Designing a minibinder for a bacterial pyridoxamine 5'-phosphate oxidase N-terminal domain-containing protein

Target sequence: MNEVLNFLKSNPVQFFATVGLDNKPKVRPFQFMLEKDGKLFFCTSNEKEVYKEIKSNPYVELCSSSLESVWVRLHGKVIFKNDPDIKSKILENNPLIKSIYQTPDNPIFEIFYLEGAEAVFYDFSGNPPKKYSL

Starting binder sequence: GSRERARVLREAADFAEKTIRAYRRLARGGSRRAVLDTLTDVYSKMREAMRLGASFAELERALRERAREKGLEADIDAVVREVYDARMIALDGQ

Folding the sequences together gives this model.
Amino acid sequence: MNEVLNFLKSNPVQFFATVGLDNKPKVRPFQFMLEKDGKLFFCTSNEKEVYKEIKSNPYVELCSSSLESVWVRLHGKVIFKNDPDIKSKILENNPLIKSIYQTPDNPIFEIFYLEGAEAVFYDFSGNPPKKYSL
Amino acid sequence: GSRERARVLREAADFAEKTIRAYRRLARGGSRRAVLDTLTDVYSKMREAMRLGASFAELERALRERAREKGLEADIDAVVREVYDARMIALDGQ
Repeated sequence: MNEVLNFLKSNPVQFFATVGLDNKPKVRPFQFMLEKDGKLFFCTSNEKEVYKEIKSNPYVELCSSSLESVWVRLHGKVIFKNDPDIKSKILENNPLIKSIYQTPDNPIFEIFYLEGAEAVFYDFSGNPPKKYSL
Repeated sequence: GSRERARVLREAADFAEKTIRAYRRLARGGSRRAVLDTLTDVYSKMREAMRLGASFAELERALRERAREKGLEADIDAVVREVYDARMIALDGQ
């Protein structure tokens, strides 16, 4: 868990892949928000195409890489959760997200976590990839 | 218009300068909240400028020009990187 959290915080642009409504792959930049009770939280707007995609098919994967040629693939099932305290913490600590949504009760502001998540770390060491079940 | 875009770019530069000064104060025991608040304002003006048709190159130029004017060149790279990453993240997914 700490290795996963540290990597996501240090490499904040995570390319987030979904199954599109046309059953084809879609991908865009995301940022991990926070961990609570072993769950990794993200956010989005319910007006975005990605929201419609994950509502239709909740299985997702993200990829992020470091300048040291290490990268992570993190996959799981999206579970939306309306938790005002978590929304407030996201806004308090993420100026970009605060600039977008302003308040935790903004009706387009959605947060979710990944259920059954697995992170797999890759590098060029020749060693087997390291896996974390979350 | 282009006058409104120029005004918003100047305002973004104003908040970037405040952010740098807030970071310097934080390094001396100052408020993390002040850094976060000034960054929120930078991001708000970035988003407004982009809605008015500003490119990232125009935004970066405005920030670096202000840094040169105020003797803050050593500090501006970190803010520009923050803004670049924020632009990527905000436009499509979140």

Every structure and outcome here is a computed prediction, and none has been confirmed by experiment.

Problem: The starting binder is the first working design, meaning the best so far. On its helix 2, Y43 rests against target P95 and L96, S44 grazes target S99, and R47 hydrogen-bonds to the target's S99 backbone while touching I100. Does Y43F+S44P+R47K tend to improve or spoil predicted binding?

Solution: It tends to spoil it badly, leaving no reliable bound arrangement. Proline lacks the backbone NH a helix needs, so S44P may distort helix 2, though the three effects cannot be separated.

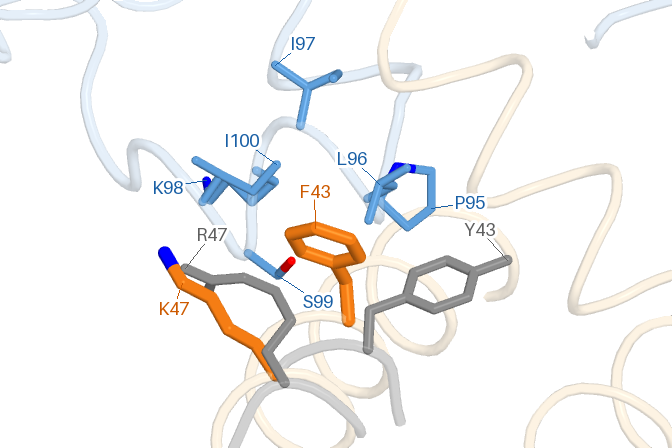
Y43F and R47K, laid onto the earlier design's pose, near target P95, L96, S99 and I100, with old side chains gray, new ones orange and target residues blue. Throughout, dashed lines are the polar contacts of just the one model drawn; some don't hold up in repeat predictions, and the text doesn't count them.

Problem: Binder A86 and A90, on helix 4, join Y43 around target L96. Does Y43E+A86L+A90Y render the binder less effective in the prediction?

Solution: Yes, far less effective, and its position on the target becomes uncertain. A charge beside a hydrophobic patch and bulky groups in place of alanines could each disturb the fit.

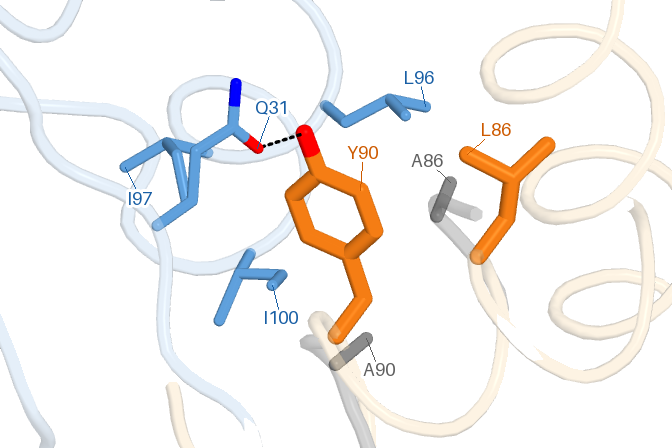
A90Y and A86L near target Q31, L96, I97 and I100.

Problem: The binder's last residue, Q94, touches target F30 and C43 and hydrogen-bonds with the target backbone at Q31, C43 and Y101. Binder S44 and R47 face target S99. How would you describe the impact of S44A+R47E+Q94R on predicted binding?

Solution: Strongly negative, most likely, with no dependable pose. Glutamate cannot donate the hydrogen bond that R47 makes, and arginine may be too long for the site at position 94.

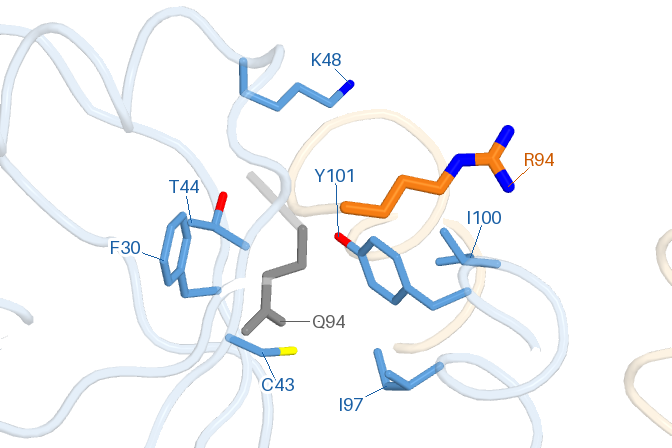
Q94R among target F30, C43, T44, K48 and Y101.

Problem: Binder D85, on helix 4, lies against target V13. Is the D85N variant a poorer predicted binder than the working design?

Solution: No, it is about equivalent, and the working design stays. Asparagine keeps the contact, which suggests that the negative charge matters little here.

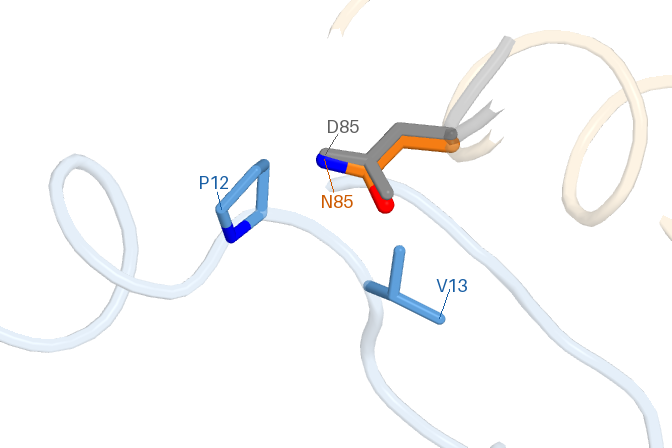
D85N beside target P12 and V13.

Problem: Binder R33 hydrogen-bonds to the backbone of target E92, and L36 leans on target P95, both from helix 2. M88, on helix 4, covers target F15 and P29. Can you tell whether R33K+L36E+M88N tends to improve or spoil modelled binding?

Solution: It tends to spoil it. K33 makes no lasting contact, E36 still meets target P95, and N88 only brushes target P29. Binder R32 also loses its hydrogen bond to target N93. Polar side chains probably cover these nonpolar surfaces poorly.

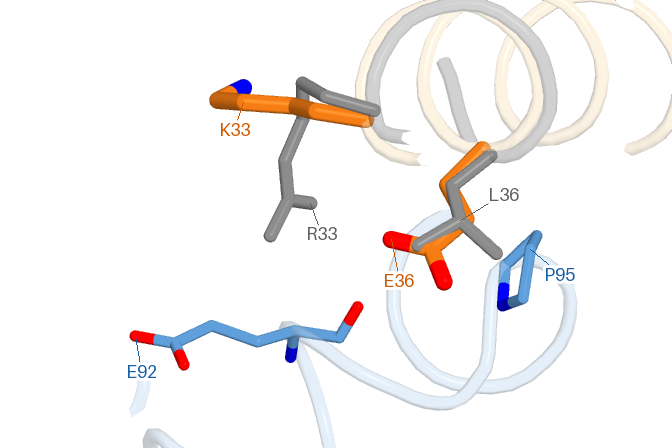
L36E and R33K near target E92 and P95.

Problem: Binder A6 sits on helix 1 and has no regular contact with the target. Does A6Q make the binder less effective, as computed?

Solution: No, more effective, and this becomes the working design. Q6 also stays clear of the target, so the contacts do not explain the gain.

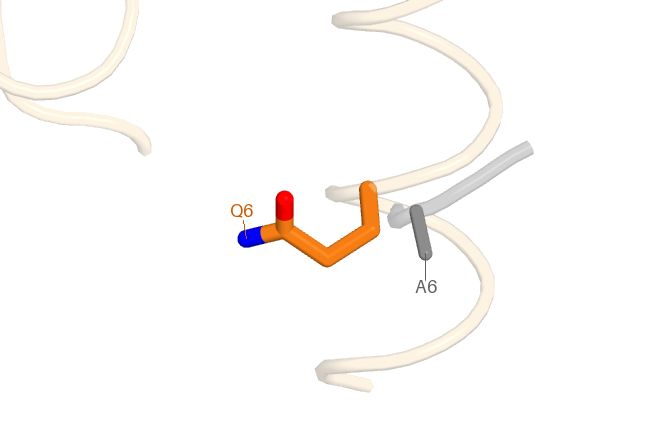
A6Q, with no target residue close enough to draw.

Problem: Along binder helix 2, R32 hydrogen-bonds to target N93, L36 meets target P95, and S44 skims target S99. What impact would you expect from R32E+L36K+S44A?

Solution: A negative one on predicted binding, most likely. E32 loses the hydrogen bond, while K36 and A44 keep their predecessors' contacts. On helix 4, binder D85 leaves target V13 and M88 leaves target P29. Reversing the charge at position 32 may contribute, since target E92 is nearby.

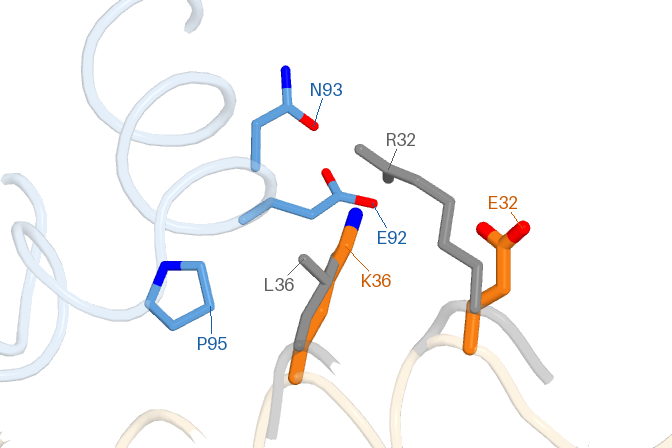
L36K and R32E near target E92, N93 and P95.

Problem: Binder R32 bonds to target N93, L39 presses against target P95, and A90 lightly touches target K48 and L96. Is R32G+L39A+A90E predicted to be a poorer binder than the working design?

Solution: Yes, a much poorer one, with no trustworthy placement. Trimming two helix 2 side chains probably weakens the hold around target P95, while glutamate brings a charge close to the target's nonpolar L96.

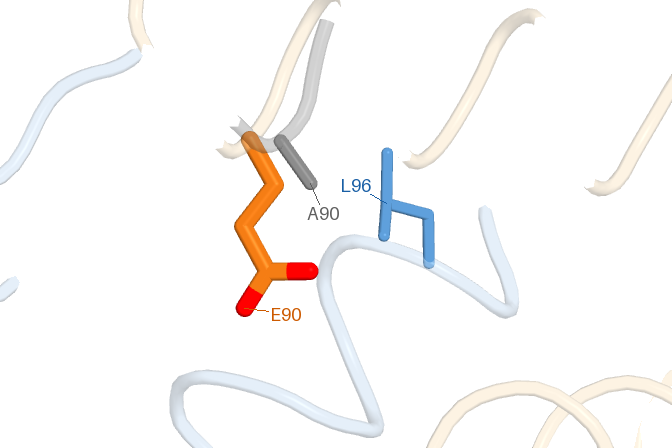
A90E beside target L96.

Problem: Binder Q94 nestles against target F30, Q31 and C43, with hydrogen bonds to the target backbone at Q31, C43 and Y101. Would you say Q94N improves or spoils predicted binding?

Solution: It tends to spoil it. N94 keeps those hydrogen bonds but trades packing against target Q31 for I97, and binder M88 slips off target P29. The shorter side chain may shift the tail, though the contacts give no clear cause.

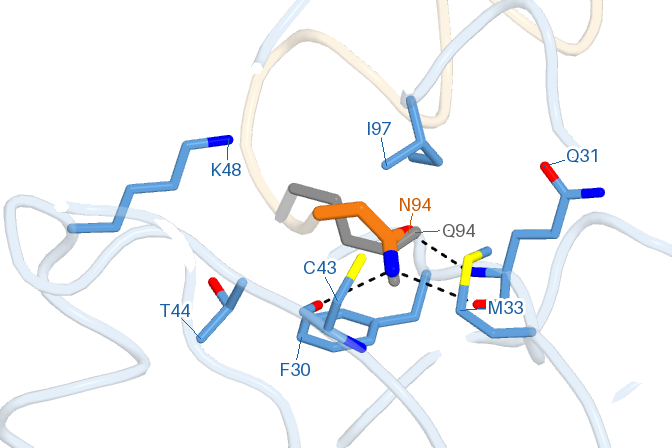
Q94N among target F30, Q31, C43 and I97.

Problem: Binder R33 now only grazes target E92, while L36 contacts target P95 and D85 contacts target V13. Does R33N+L36F+D85S leave the binder less effective in the model?

Solution: Yes, far less effective. F36 spreads over target E92, N93, N94, P95 and K98, but N33 is out of contact and S85 scarcely reaches target V13. Binder R32 loses its bond to target N93, and Q94 its packing against target Q31. The ring may displace R32, so a broader contact need not be a better one.

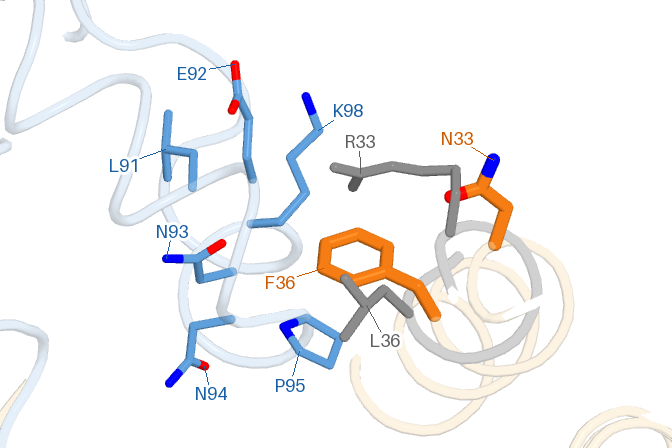
L36F and R33N near target E92, N93, N94, P95 and K98.

Problem: Binder M46, on helix 2, brushes target L96. M88 lies across target F15 and P29, and L91, in the tail loop, just reaches target K48. How would you describe the computed impact of M46I+M88V+L91D on binding?

Solution: Negative, most likely. I46 loses touch, V88 retains only target P29, and D91 stays marginal to target K48 despite their opposite charges. Binder I89 also leaves target L96. Valine seems too short to replace methionine's reach.

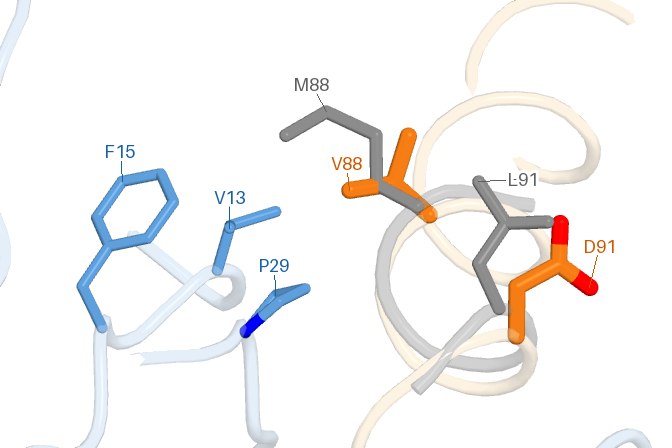
M88V and L91D, with target V13, F15 and P29.

Problem: Binder A27, on helix 1, makes no persistent target contact. Is the A27R variant a poorer predicted binder than the working design?

Solution: Yes, a poorer binder. R27 stays away from the target, yet binder L36 gains contact with target E92 and I89 loses target F30. The effect appears indirect, perhaps a shift in how the helices sit.

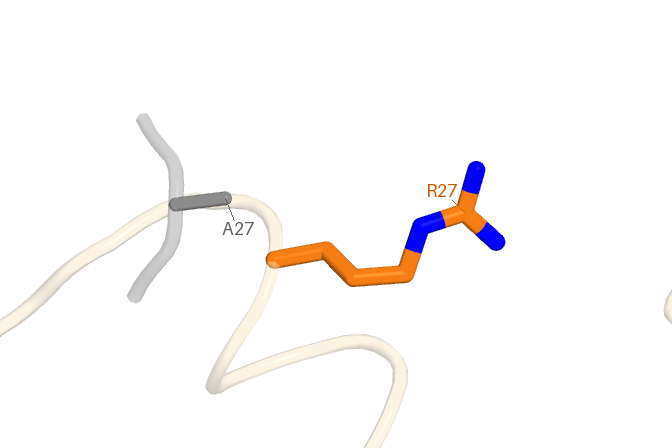
A27R, with the old binder laid onto the new pose and no target residue close enough to draw.

Problem: Binder R33 and S44 make glancing contacts with target E92 and S99, respectively, and M88 covers target F15 and P29. Does R33K+S44H+M88V tend to improve or spoil binding in the prediction?

Solution: It tends to spoil it severely. K33 loses contact, though H44 settles against target S99 and hydrogen-bonds to target Q102. V88 touches target V13 and P29 but again misses F15, while binder D85 leaves target V13 and I89 leaves target F30. The new bond apparently cannot offset these losses.

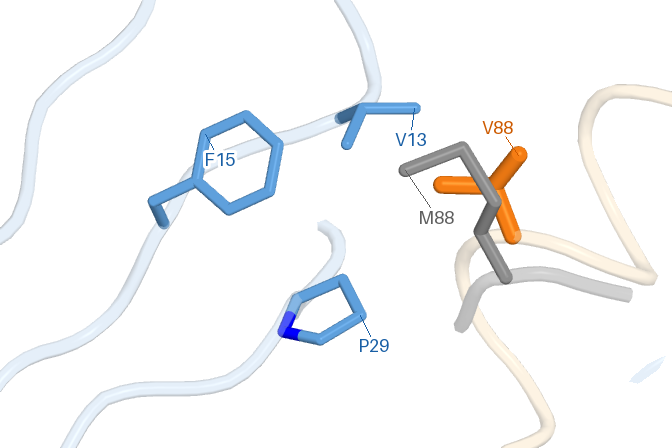
M88V near target V13, F15 and P29.

Problem: Binder T40, on helix 2, fits against target P95, K98 and S99. D85 meets target V13, and A86 meets target L96. Does T40S+D85Y+A86W render the binder less effective, as modelled?

Solution: Yes, much less effective, and no convincing complex emerges. Serine gives up threonine's methyl group, and the large rings may crowd the interface. Both designs that enlarge A86 fare this way, though neither isolates that change.

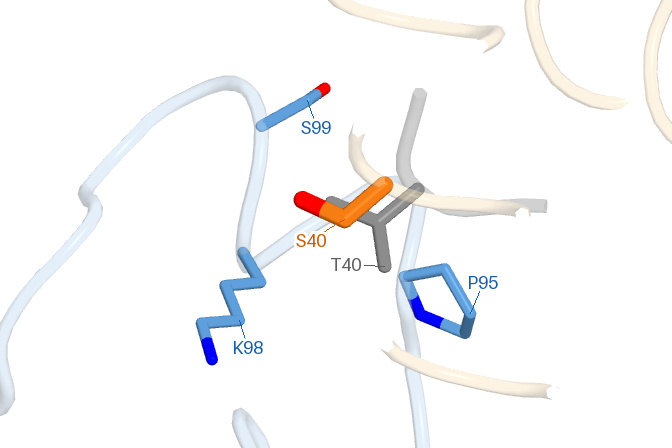
T40S beside target P95, K98 and S99.

Problem: Binder L39 rests on target P95, M46 skims target L96, and R47 engages target I100 and the S99 backbone. How would you rate the impact of L39F+M46K+R47E on predicted binding?

Solution: Very negative, most likely, with the pose left unresolved. Glutamate again removes the hydrogen-bond donor at position 47, while lysine near target L96 or a ring against target P95 could add to the damage.

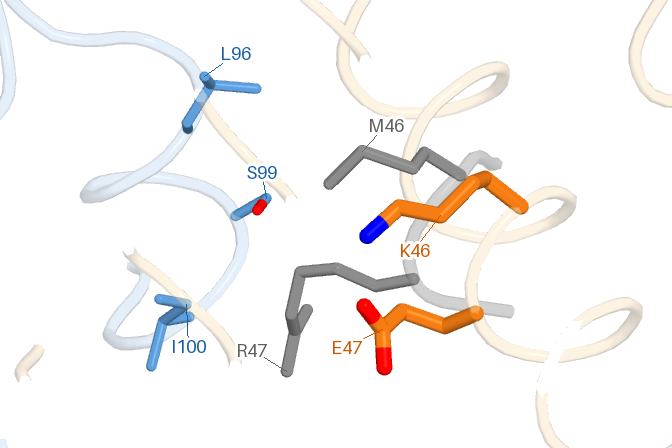
R47E and M46K near target L96, S99 and I100.

Problem: Binder Y43 covers target P95 and L96, L91 grazes target K48, and Q94 sits against target F30, Q31 and C43. Is Y43F+L91R+Q94N a poorer predicted binder than the working design?

Solution: No, it is a better one and becomes the working design, retaining A6Q. F43 keeps both contacts, and R91 still only grazes target K48. N94 keeps the hydrogen bonds and packing of Q94 and adds target I97. Binder I89 gains target P29, and the A90 backbone hydrogen-bonds to target K48. Phenylalanine may suit its nonpolar patch better than tyrosine. Q94N alone scores worse, so the gain seems to depend on one or both of its companions.

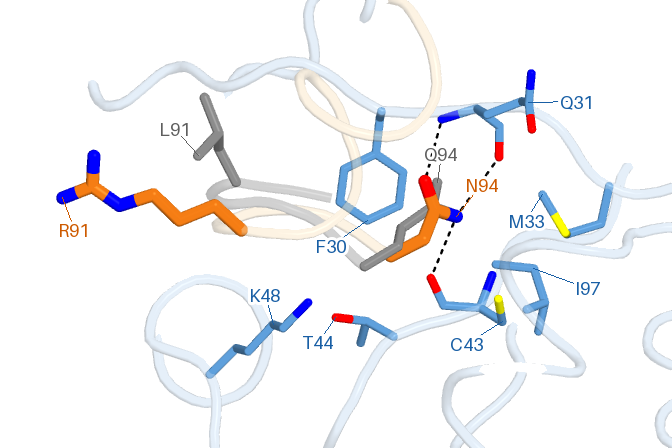
Q94N and L91R near target F30, Q31, C43, K48 and I97.

Problem: Binder S44 and R91 lightly touch target S99 and K48, respectively, and D92, in the tail, lies against target R28. Could you say whether S44Y+R91W+D92E improves or spoils computed binding?

Solution: It tends to spoil it greatly. Y44 only brushes target S99 and Q102, W91 remains marginal, and E92 keeps target R28. Binder D85 leaves target V13 and I89 leaves target P29. The added bulk seems to buy little contact and may unsettle helix 4.

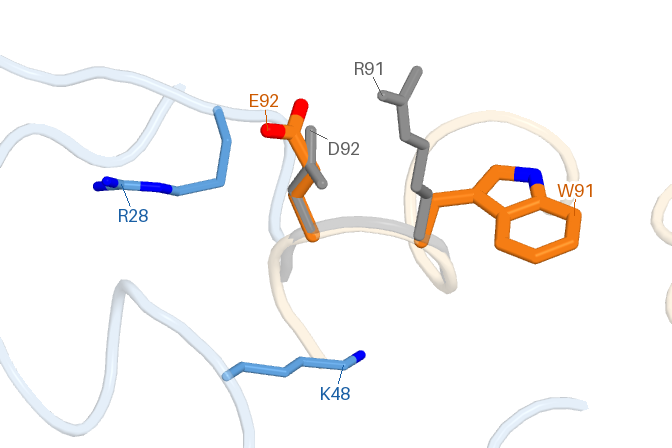
D92E and R91W near target R28 and K48.

Problem: Binder L26, on helix 1, and V42, on helix 2, have no regular target contacts, while D85 touches target V13. Does L26F+V42L+D85N make the binder less effective in the prediction?

Solution: No, more effective, and it becomes the working design. F26 and L42 stay off the target and N85 keeps target V13, although binder R33 loses a hydrogen bond to the target's E92 backbone. D85N alone was about neutral earlier, so the larger hydrophobic residues may help by firming up the binder's own fold.

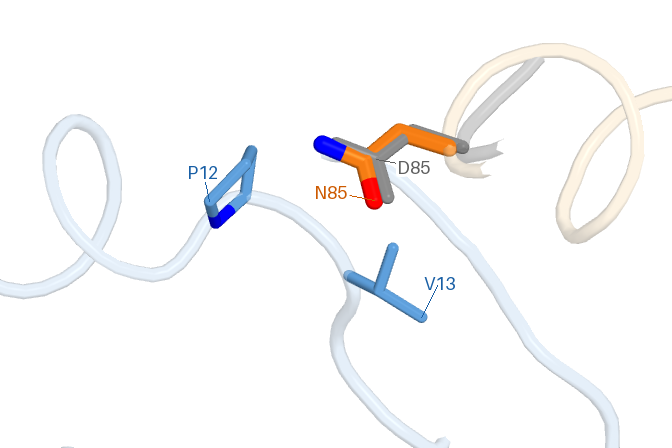
D85N next to target P12 and V13.

The best design overall carries A6Q+L26F+V42L+Y43F+D85N+L91R+Q94N. It is predicted to bind far better than the starting binder, with a confidently modelled interface.

Final binder sequence: GSRERQRVLREAADFAEKTIRAYRRFARGGSRRAVLDTLTDLFSKMREAMRLGASFAELERALRERAREKGLEADIDAVVREVYNARMIARDGN

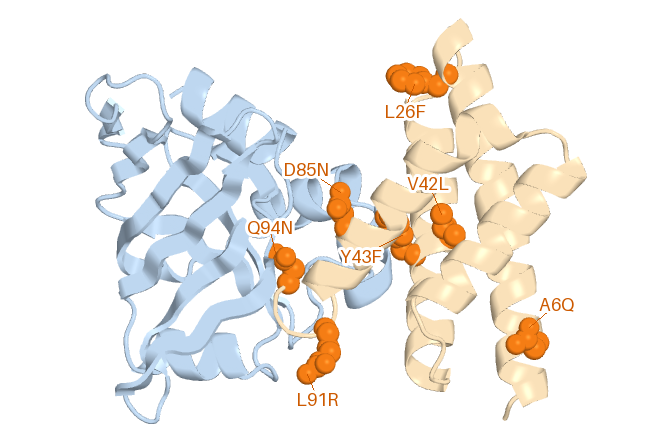
The whole final complex, with the target pale blue, the binder pale orange and side chains that differ from the start as orange spheres.

The predictions favor a close-fitting, largely nonpolar surface around target P95 and L96, supplied by binder L36, L39, T40 and F43, with small alanines at 86 and 90. Binder arginines flank it, R32 bonding to target N93 and R47 to the target's S99 backbone. On helix 4, they favor a long hydrophobic M88 that reaches target F15, and I89 against target V13, P29, F30, Q31 and L96. Binder position 85 accepts aspartate or asparagine. In the tail, D92 meets target R28, the G93 backbone bonds to target T44, and an amide side chain at 94 bonds to the target backbone, with asparagine favored only in combination.

The predictions disfavor designs that put proline in helix 2, acids at binder positions 32 or 47, charges against the nonpolar patch, bulk at 44, 86 or 90, or shorter residues at 88. These warnings come from combined substitutions, so individual blame is uncertain. Positions away from the target also deserve attention, since they can move predicted binding in either direction.